The target is CutA, a divalent-cation tolerance protein from Bauldia sp., and the sequence used may be just one domain of it. The binding site spans strands with exposed aromatic and charged side chains, neighbouring loops and parts of the helices. The binder is a 115-residue nanobody, numbered sequentially along its chain and not by an antibody scheme.

Target sequence: MLEVHVNFGNAGEASKVAREAVEKRLAAAANVHAPVQSFYWWQQEVRAAEEVPVVFKTTEMKVHDLMDFIARNHSYDTPGIVVHRPMTVHAKYLTWVEAEMRRPGRR

Starting nanobody: QVQLVESGGGLVQAGGSLRLSCAASGFVSSVIMEAWYRQAPGKEREWVAAIAPIWGGLKYADSVKGRFTISRDNAKNTVYLQMNSLKPEDTAVYYCYVGETTTYWGQGTQVTVSA

Co-folded model of the target and the binder:
Amino acid sequence: MLEVHVNFGNAGEASKVAREAVEKRLAAAANVHAPVQSFYWWQQEVRAAEEVPVVFKTTEMKVHDLMDFIARNHSYDTPGIVVHRPMTVHAKYLTWVEAEMRRPGRR
Amino acid sequence: QVQLVESGGGLVQAGGSLRLSCAASGFVSSVIMEAWYRQAPGKEREWVAAIAPIWGGLKYADSVKGRFTISRDNAKNTVYLQMNSLKPEDTAVYYCYVGETTTYWGQGTQVTVSA
Repeated sequence: MLEVHVNFGNAGEASKVAREAVEKRLAAAANVHAPVQSFYWWQQEVRAAEEVPVVFKTTEMKVHDLMDFIARNHSYDTPGIVVHRPMTVHAKYLTWVEAEMRRPGRR
Repeated sequence: QVQLVESGGGLVQAGGSLRLSCAASGFVSSVIMEAWYRQAPGKEREWVAAIAPIWGGLKYADSVKGRFTISRDNAKNTVYLQMNSLKPEDTAVYYCYVGETTTYWGQGTQVTVSA
């Protein structure tokens, strides 16, 4: 099991991409989080922005397809898509994720 | 506080062109993204074109790439969407979007493309 982490500029886009990824069986689940404050350099100053984090639960077989799906459907040209490998996963949860990811996706 | 006003929508034949405008008042220089979204009847609002200089600059949805152009006039504090080679599937309400510390949406402008 892998986690894919990415932020979106707004909750509407975050929710849409999260729902579609699950519908297509690119992820077994997706968590859309409360907005966070992001800091970044812009025009020689540190600026703040509101972003909406999403965490996807996926498999090694689907992770690249999921990353491609997120990138194509993200309004940023360079979205911060990062994959995390959990050290350990609860066995029943891992079984559930793998079973859900084998089911046919909605087109 | 930012207020967004869209204009330029209307009825056009397939193959035609329209230019949408989004005038912003109270605009601040800390904008992280300016974009156009659209919503067709019975569908979710979807991203169409964006300017996000920090995260790669310009980006277009695959369905409009090569036909639509987003641009900004800093002097007028206005964002444009030039829509060429319009198709009936481009029929939607088009929304202007500005993302900064807070997100802002315009009220929308209708674009209708007849066969």

All structures and binding effects here are inferred by computation, and none is observed experimentally. Each mutant is made from, and compared with, the best design so far, called the incumbent. Replacements are always in the nanobody.

The first mutant changes Ile32 to Leu and Met33 to Arg, both in CDR1. Ile32 rests against the target's Tyr40 and Ala49, and Met33 against its Ser75 and Tyr76. Think of the pair as roughly neutral for predicted binding, so the starting design remains the incumbent. Leu32 trades target Ala49 for Trp42, Arg33 keeps only target Tyr76, and the nanobody's Trp55 picks up target Tyr40. The gains and losses may simply cancel.

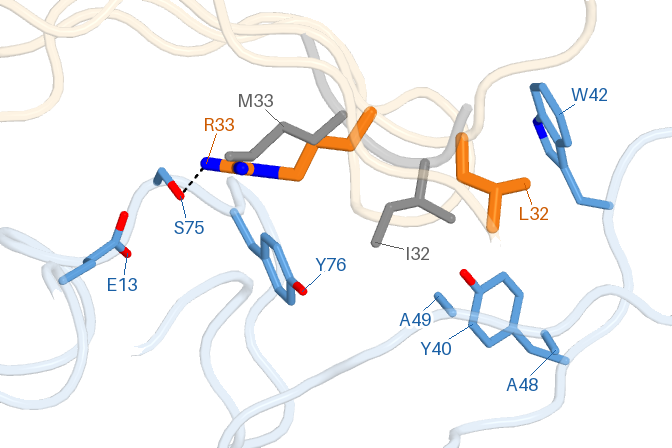
Ile32 to Leu and Met33 to Arg near target Tyr40, Trp42, Ala49, Ser75 and Tyr76, with old side chains gray, new ones orange and target residues blue. The close-ups each come from a single predicted structure, whose polar contacts are dashed; the text goes by what most predictions agree on, which may be fewer bonds.

Next come Ser30 to Tyr in CDR1 and Tyr97 to Asn in CDR3. Ser30 only grazes target Arg47, while Tyr97 hydrogen-bonds to the backbone of target Gly9 and lies against Asn10. This mutant probably binds far less strongly and is dropped. No reliable complex emerges. Asn may be too short to stand in for tyrosine, though the added bulk at position 30 could also matter.

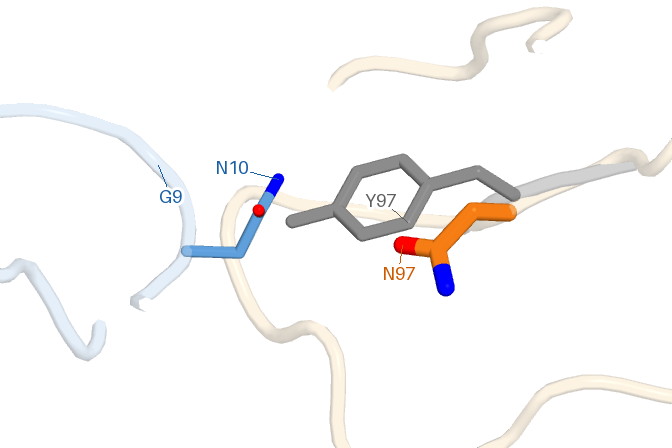
Tyr97 to Asn, overlaid on the earlier pose, with target Gly9 and Asn10.

Ile54 to Gly in CDR2 is paired with Thr101 to Glu in CDR3. Ile54 sits on the target's Tyr40 and Trp42, and Thr101 brushes its Ala48, Ala49 and Glu50. The mutant's affinity probably sinks below the incumbent's, and it is set aside. Its placement is uncertain. Glycine removes hydrophobic cover from the aromatic rings, a possible cost that cannot be separated from the other replacement.

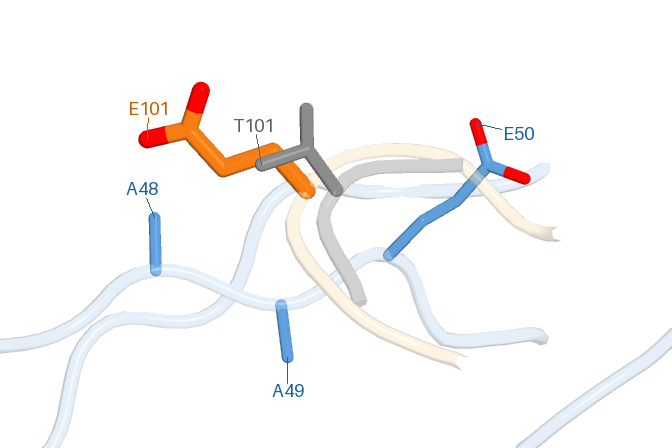
Thr101 to Glu beside target Ala48, Ala49 and Glu50.

Gly56 to Phe in CDR2 accompanies Tyr97 to Asn. Gly56 lies at the edge of target Asp77 and Thr78, and Tyr97 holds the target's Gly9 and Asn10. So, this mutant versus the incumbent: the mutant is predicted to bind far more weakly and is discarded. It has no dependable pose. Tyr97 to Asn has now fared badly with different partners, which casts suspicion on it.

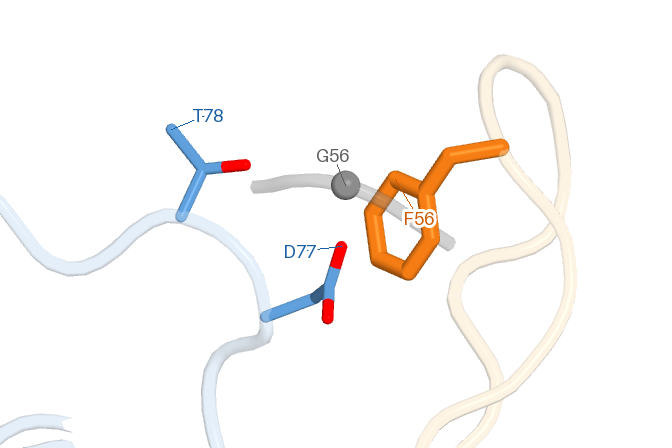
Gly56 to Phe, overlaid on the earlier pose, with target Asp77 and Thr78.

The same positions now take Gly56 to Leu, near target Asp77 and Thr78, and Tyr97 to Ser, at target Gly9 and Asn10. Under these replacements, the interface is expected to become much weaker, and the incumbent stays. The modelled binding position is unreliable. Serine keeps a hydroxyl but presumably lacks the reach to use it, and leucine may crowd the CDR2 turn.

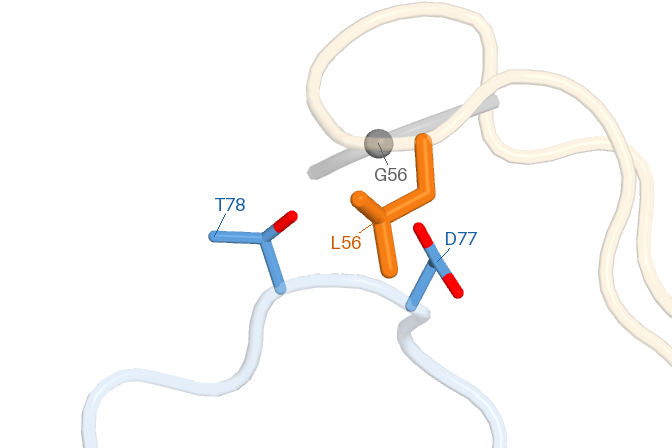
Gly56 to Leu, overlaid on the earlier pose, with target Asp77 and Thr78.

Within CDR3, Tyr97 to Leu is combined with Thr103 to Ala. Tyr97 hydrogen-bonds to target Gly9, which Thr103 just skims. For this mutant, predicted binding is much worse, and neither replacement is kept. No convincing complex forms. Leucine offers hydrophobic bulk but no side-chain hydrogen bond, suggesting that bulk alone is insufficient here.

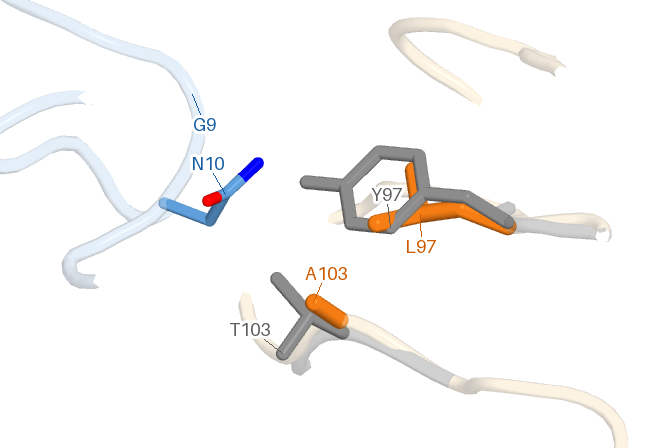
Tyr97 to Leu and Thr103 to Ala, overlaid on the earlier pose, with target Gly9 and Asn10.

Ile54 to Val shortens the side chain on target Tyr40 and Trp42, while Tyr97 to Asn alters the contact with target Gly9 and Asn10. Think of this as a large predicted downgrade, so the incumbent stands. The pose is again doubtful. Valine is a mild change, making the loss of tyrosine the likelier cause.

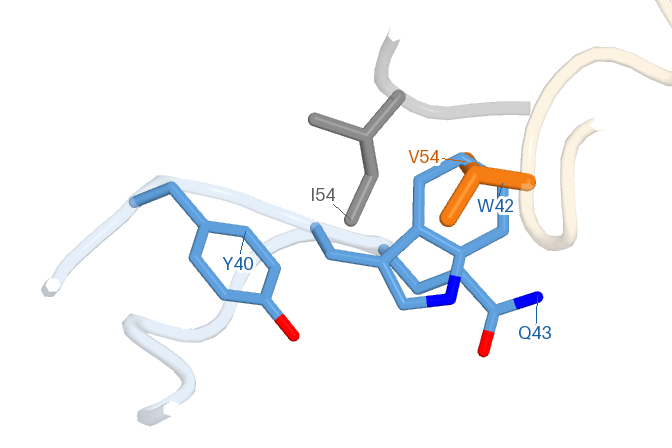
Ile54 to Val, overlaid on the earlier pose, with target Tyr40, Trp42 and Gln43.

In CDR2, Ile54 to Phe comes with Leu58 to Gly. Ile54 leans on target Tyr40 and Trp42, and Leu58 has only marginal contact with target Asp77. The mutant probably binds much less strongly and is not retained. With no trustworthy pose, the cause is open: phenylalanine may not fit, or glycine may loosen the loop.

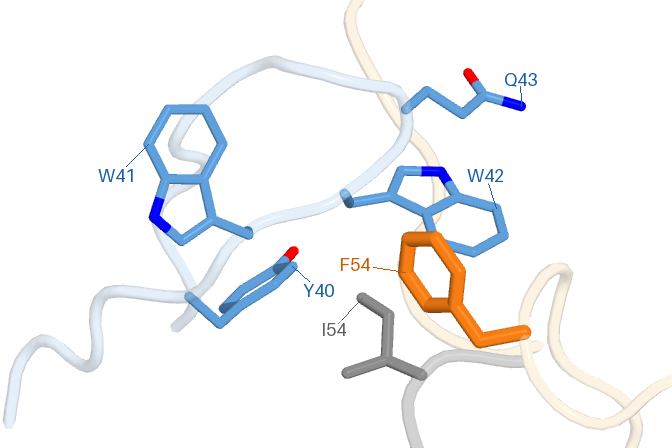
Ile54 to Phe, overlaid on the earlier pose, with target Tyr40, Trp41, Trp42 and Gln43.

Ile54 to Gly returns, this time with Thr101 to Asp. The old residues touch the target's Tyr40 and Trp42 and, lightly, its Ala48 to Glu50 stretch. Affinity probably falls far below the incumbent's, and the mutant is dropped. Its docking is unresolved. The drop exceeds that with Glu101, so the shorter aspartate may suit this strand less well.

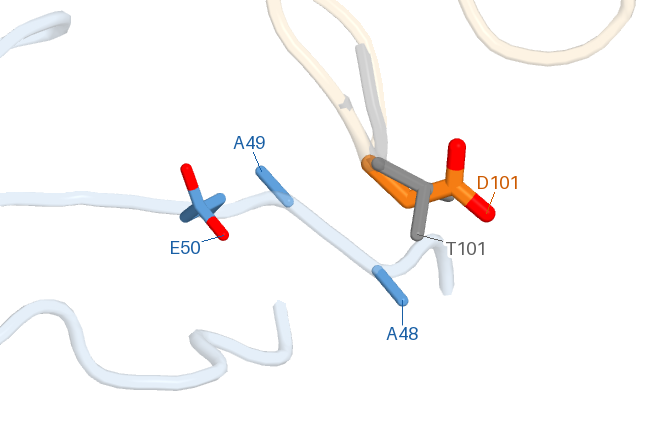
Thr101 to Asp beside target Ala48, Ala49 and Glu50.

Pro53 to Gly and Ile54 to Leu change adjacent CDR2 residues. Both rest on target Trp42, and Ile54 also meets target Tyr40. Mutant versus incumbent: the mutant is computed to bind much more weakly, and the incumbent holds. No firm placement is found. Exchanging rigid proline for flexible glycine may unsettle the loop, but leucine's share is unknown.

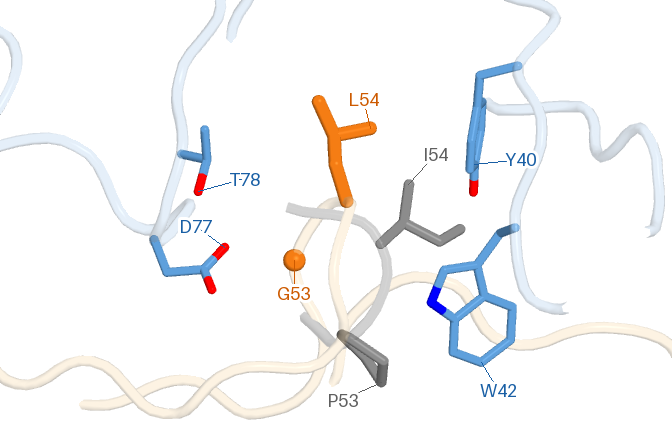
Pro53 to Gly and Ile54 to Leu with target Tyr40, Trp42, Asp77 and Thr78.

Glu100 to Asp and Thr101 to Glu alter CDR3 residues that only brush the target strand from Ala48 to Glu50. Under this pair, the interface is predicted to become stronger, and the mutant becomes the incumbent. Asp100 forms a salt bridge with target Arg47, Glu101 settles against target Ala48, and the nanobody's framework Glu46 meets target Lys16. The shorter acid at position 100 seems better placed for the arginine, although the replacements share the credit. Glu101 is evidently acceptable in this setting, despite its earlier showing alongside Gly54.

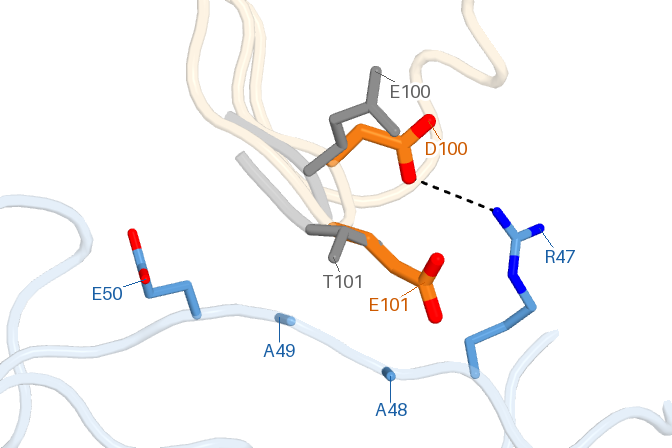
Glu100 to Asp and Thr101 to Glu with target Arg47, Ala48, Ala49 and Glu50.

The following mutant carries Gly56 to Asp and Tyr97 to His. Gly56 borders target Asp77 and Thr78, and Tyr97 engages target Gly9 and Asn10. Here the modelled interface binds far worse, and the mutant is discarded. No credible pose remains. Histidine is aromatic and polar but shorter than tyrosine, and the new aspartate may be repelled by target Asp77.

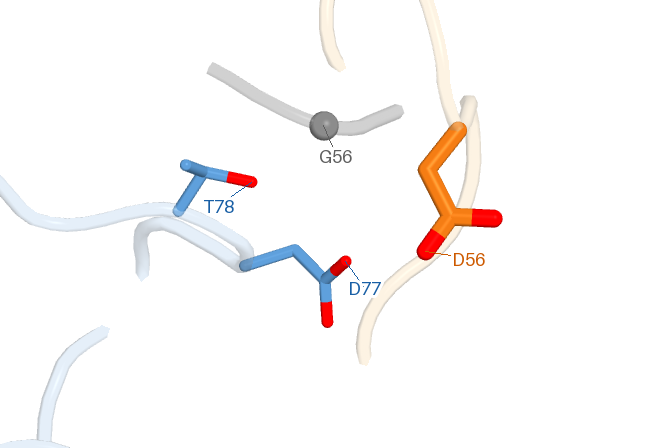
Gly56 to Asp, overlaid on the earlier pose, with target Asp77 and Thr78.

In CDR1, Ser29 to Arg joins Ile32 to Leu. Ser29 grazes target Arg47, and Ile32 contacts target Tyr40 and Ala49. Think of these as a predicted upgrade, and both pass into the new incumbent. Arg29 lies against target Arg47, Leu32 touches target Tyr40, Trp42 and Arg47, and the nanobody's Ser30 gains a backbone hydrogen bond with Arg47. Arginines can stack despite their like charges, so closer packing plausibly outweighs the repulsion.

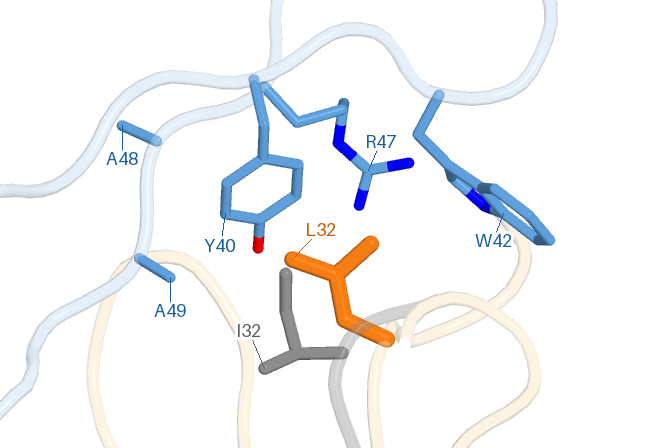
Ile32 to Leu with target Tyr40, Trp42, Arg47, Ala48 and Ala49.

Asp100 to Leu and Glu101 to Ile make two CDR3 positions hydrophobic. Asp100 has the salt bridge with target Arg47, while Glu101 rests on target Ala48 and pairs with its backbone. This mutant probably binds far less strongly, leaving the incumbent in place. The complex cannot be placed with confidence. Leucine cannot form the salt bridge, and oily side chains likely suit this charged strand poorly.

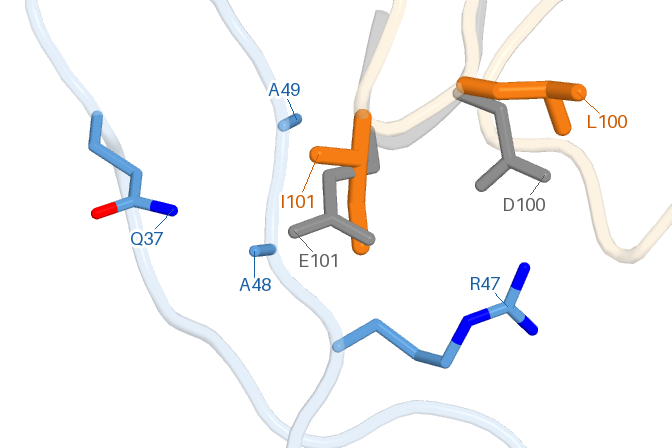
Asp100 to Leu and Glu101 to Ile, overlaid on the earlier pose, with target Gln37, Arg47, Ala48 and Ala49.

Gly99 to Gln and Thr103 to Asn introduce amides into CDR3. Gly99 has no consistent target contact, and Thr103 skims target Gly9 and Glu50. Affinity probably rises far above the incumbent's, and this mutant takes over. Gln99 hydrogen-bonds to target Tyr76 and Asn103 to the backbone of target Gly9, while the nanobody's Glu101 gains a backbone pairing with target Glu50. Together, the amides appear to turn underused positions into polar anchors.

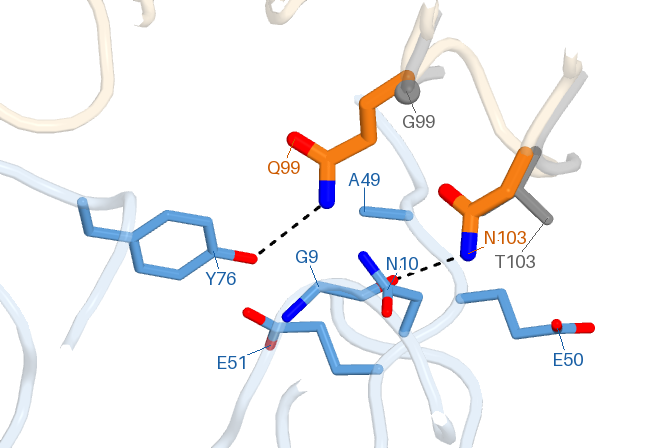
Gly99 to Gln and Thr103 to Asn with target Gly9, Asn10, Glu50 and Tyr76.

Leu32 to Gly and Met33 to Gly remove neighbouring CDR1 side chains. Leu32 now lies on target Arg47 and Ala49, and Met33 on target Ser75 and Tyr76. Against the incumbent, the mutant is expected to bind much more weakly and is dropped. It finds no settled pose, probably because consecutive glycines both remove packing and make the loop floppier.

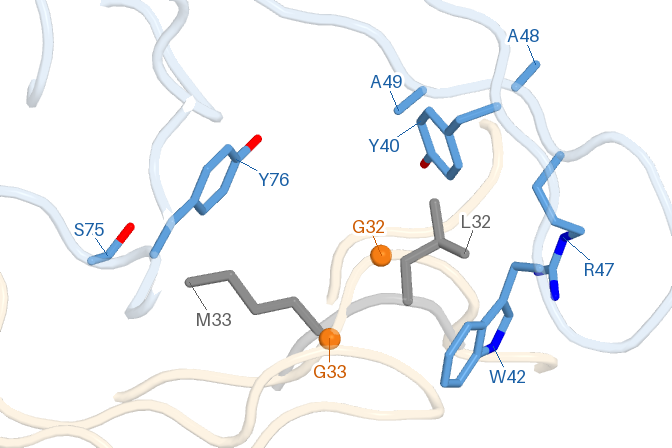
Leu32 to Gly and Met33 to Gly, overlaid on the earlier pose, with target Arg47, Ala49, Ser75 and Tyr76.

Ser30 to Ile is tried with Ile54 to Gly. Ser30 hydrogen-bonds to target Gln43 and has its backbone bond with target Arg47, while Ile54 rests on target Trp42. Under these replacements, the computed interface becomes far weaker, and the incumbent is kept. Neither new residue holds a stable contact, and the nanobody's Trp55 loses its backbone pairing with target Asp77 and Thr78. Losses this widespread suggest that the nanobody has shifted.

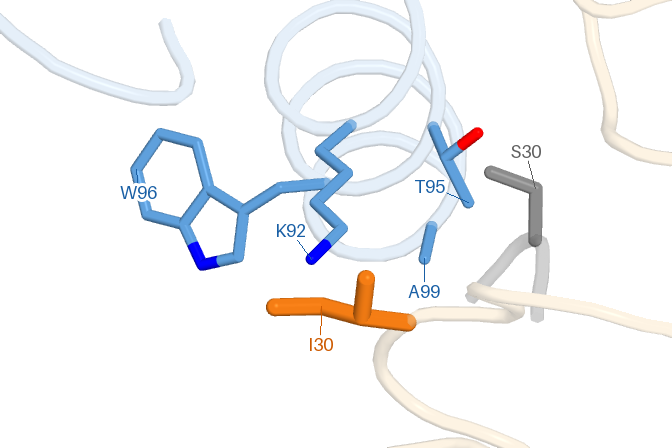
Ser30 to Ile, with the old nanobody overlaid on the new pose, near target Lys92, Thr95, Trp96 and Ala99.

Met33 to Arg is combined with Ile54 to Gly. Met33 contacts target Ser75 and Tyr76, and Ile54 contacts target Trp42. For this mutant, predicted binding is about the same, so the incumbent stays. Arg33 keeps target Tyr76, and Gly54 only brushes target Trp42 and Gln43. The nanobody's Ser30 loses its bond to Gln43, Pro53 leaves Trp42 and Trp55 leaves Tyr76, but Ser30, Leu32 and Trp55 all close onto Trp42. Ile54 thus seems dispensable when other residues can cover that ring.

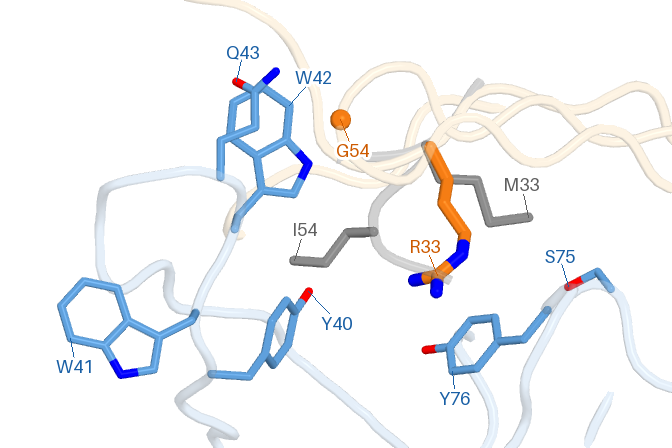
Met33 to Arg and Ile54 to Gly with target Tyr40, Trp42, Gln43, Ser75 and Tyr76.

The best design overall carries Ser29 to Arg, Ile32 to Leu, Gly99 to Gln, Glu100 to Asp, Thr101 to Glu and Thr103 to Asn. It is predicted to bind far better than the start, with a confidently modelled interface in which Arg29 also forms a salt bridge with target Glu45.

Final nanobody: QVQLVESGGGLVQAGGSLRLSCAASGFVRSVLMEAWYRQAPGKEREWVAAIAPIWGGLKYADSVKGRFTISRDNAKNTVYLQMNSLKPEDTAVYYCYVQDETNYWGQGTQVTVSA

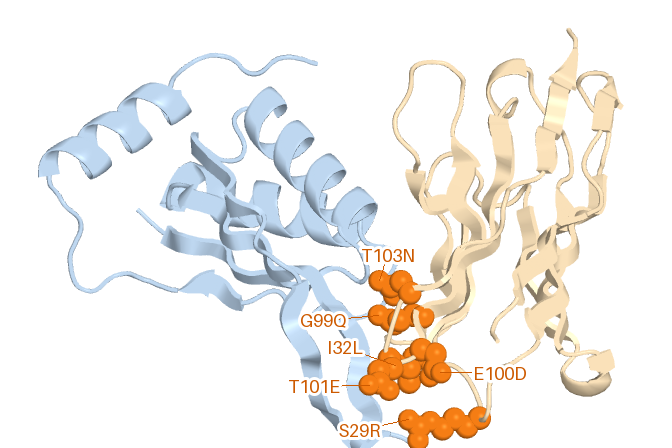
The whole final complex, with the target pale blue, the nanobody pale orange and side chains that differ from the start as orange spheres.

For this target, the predictions favor a polar CDR3: Tyr97 and Asn103 bonding to the target's Gly9 backbone, Gln99 reaching target Tyr76, Asp100 pairing with target Arg47, and Glu101 lying along the adjoining strand. In CDR1, they favor Arg29 and a small, polar Ser30 near target Arg47, with substantial side chains at positions 32 and 33. In CDR2, they favor nonpolar cover for target Trp42, supplied by Pro53 and Ile54 or their neighbours.

Other nanobody contacts are never varied, so their importance is untested. Trp55 pairs with the backbone of target Asp77 and Thr78, Tyr37 bonds to target Asn10 and Glu13, and Trp47 and Lys59 hold the target loop around His74. Glu44 and Asp62 form salt bridges with target Arg19 and Arg72, respectively.

The predictions argue most consistently against replacing Tyr97, since every mutant lacking it fares far worse, although each has a second replacement. They also disfavor hydrophobic residues at positions 100 and 101 together, and paired glycines at 32 and 33. Bulky residues at 30 and glycine at 54 are risky, with effects that are hard to separate from their partners'.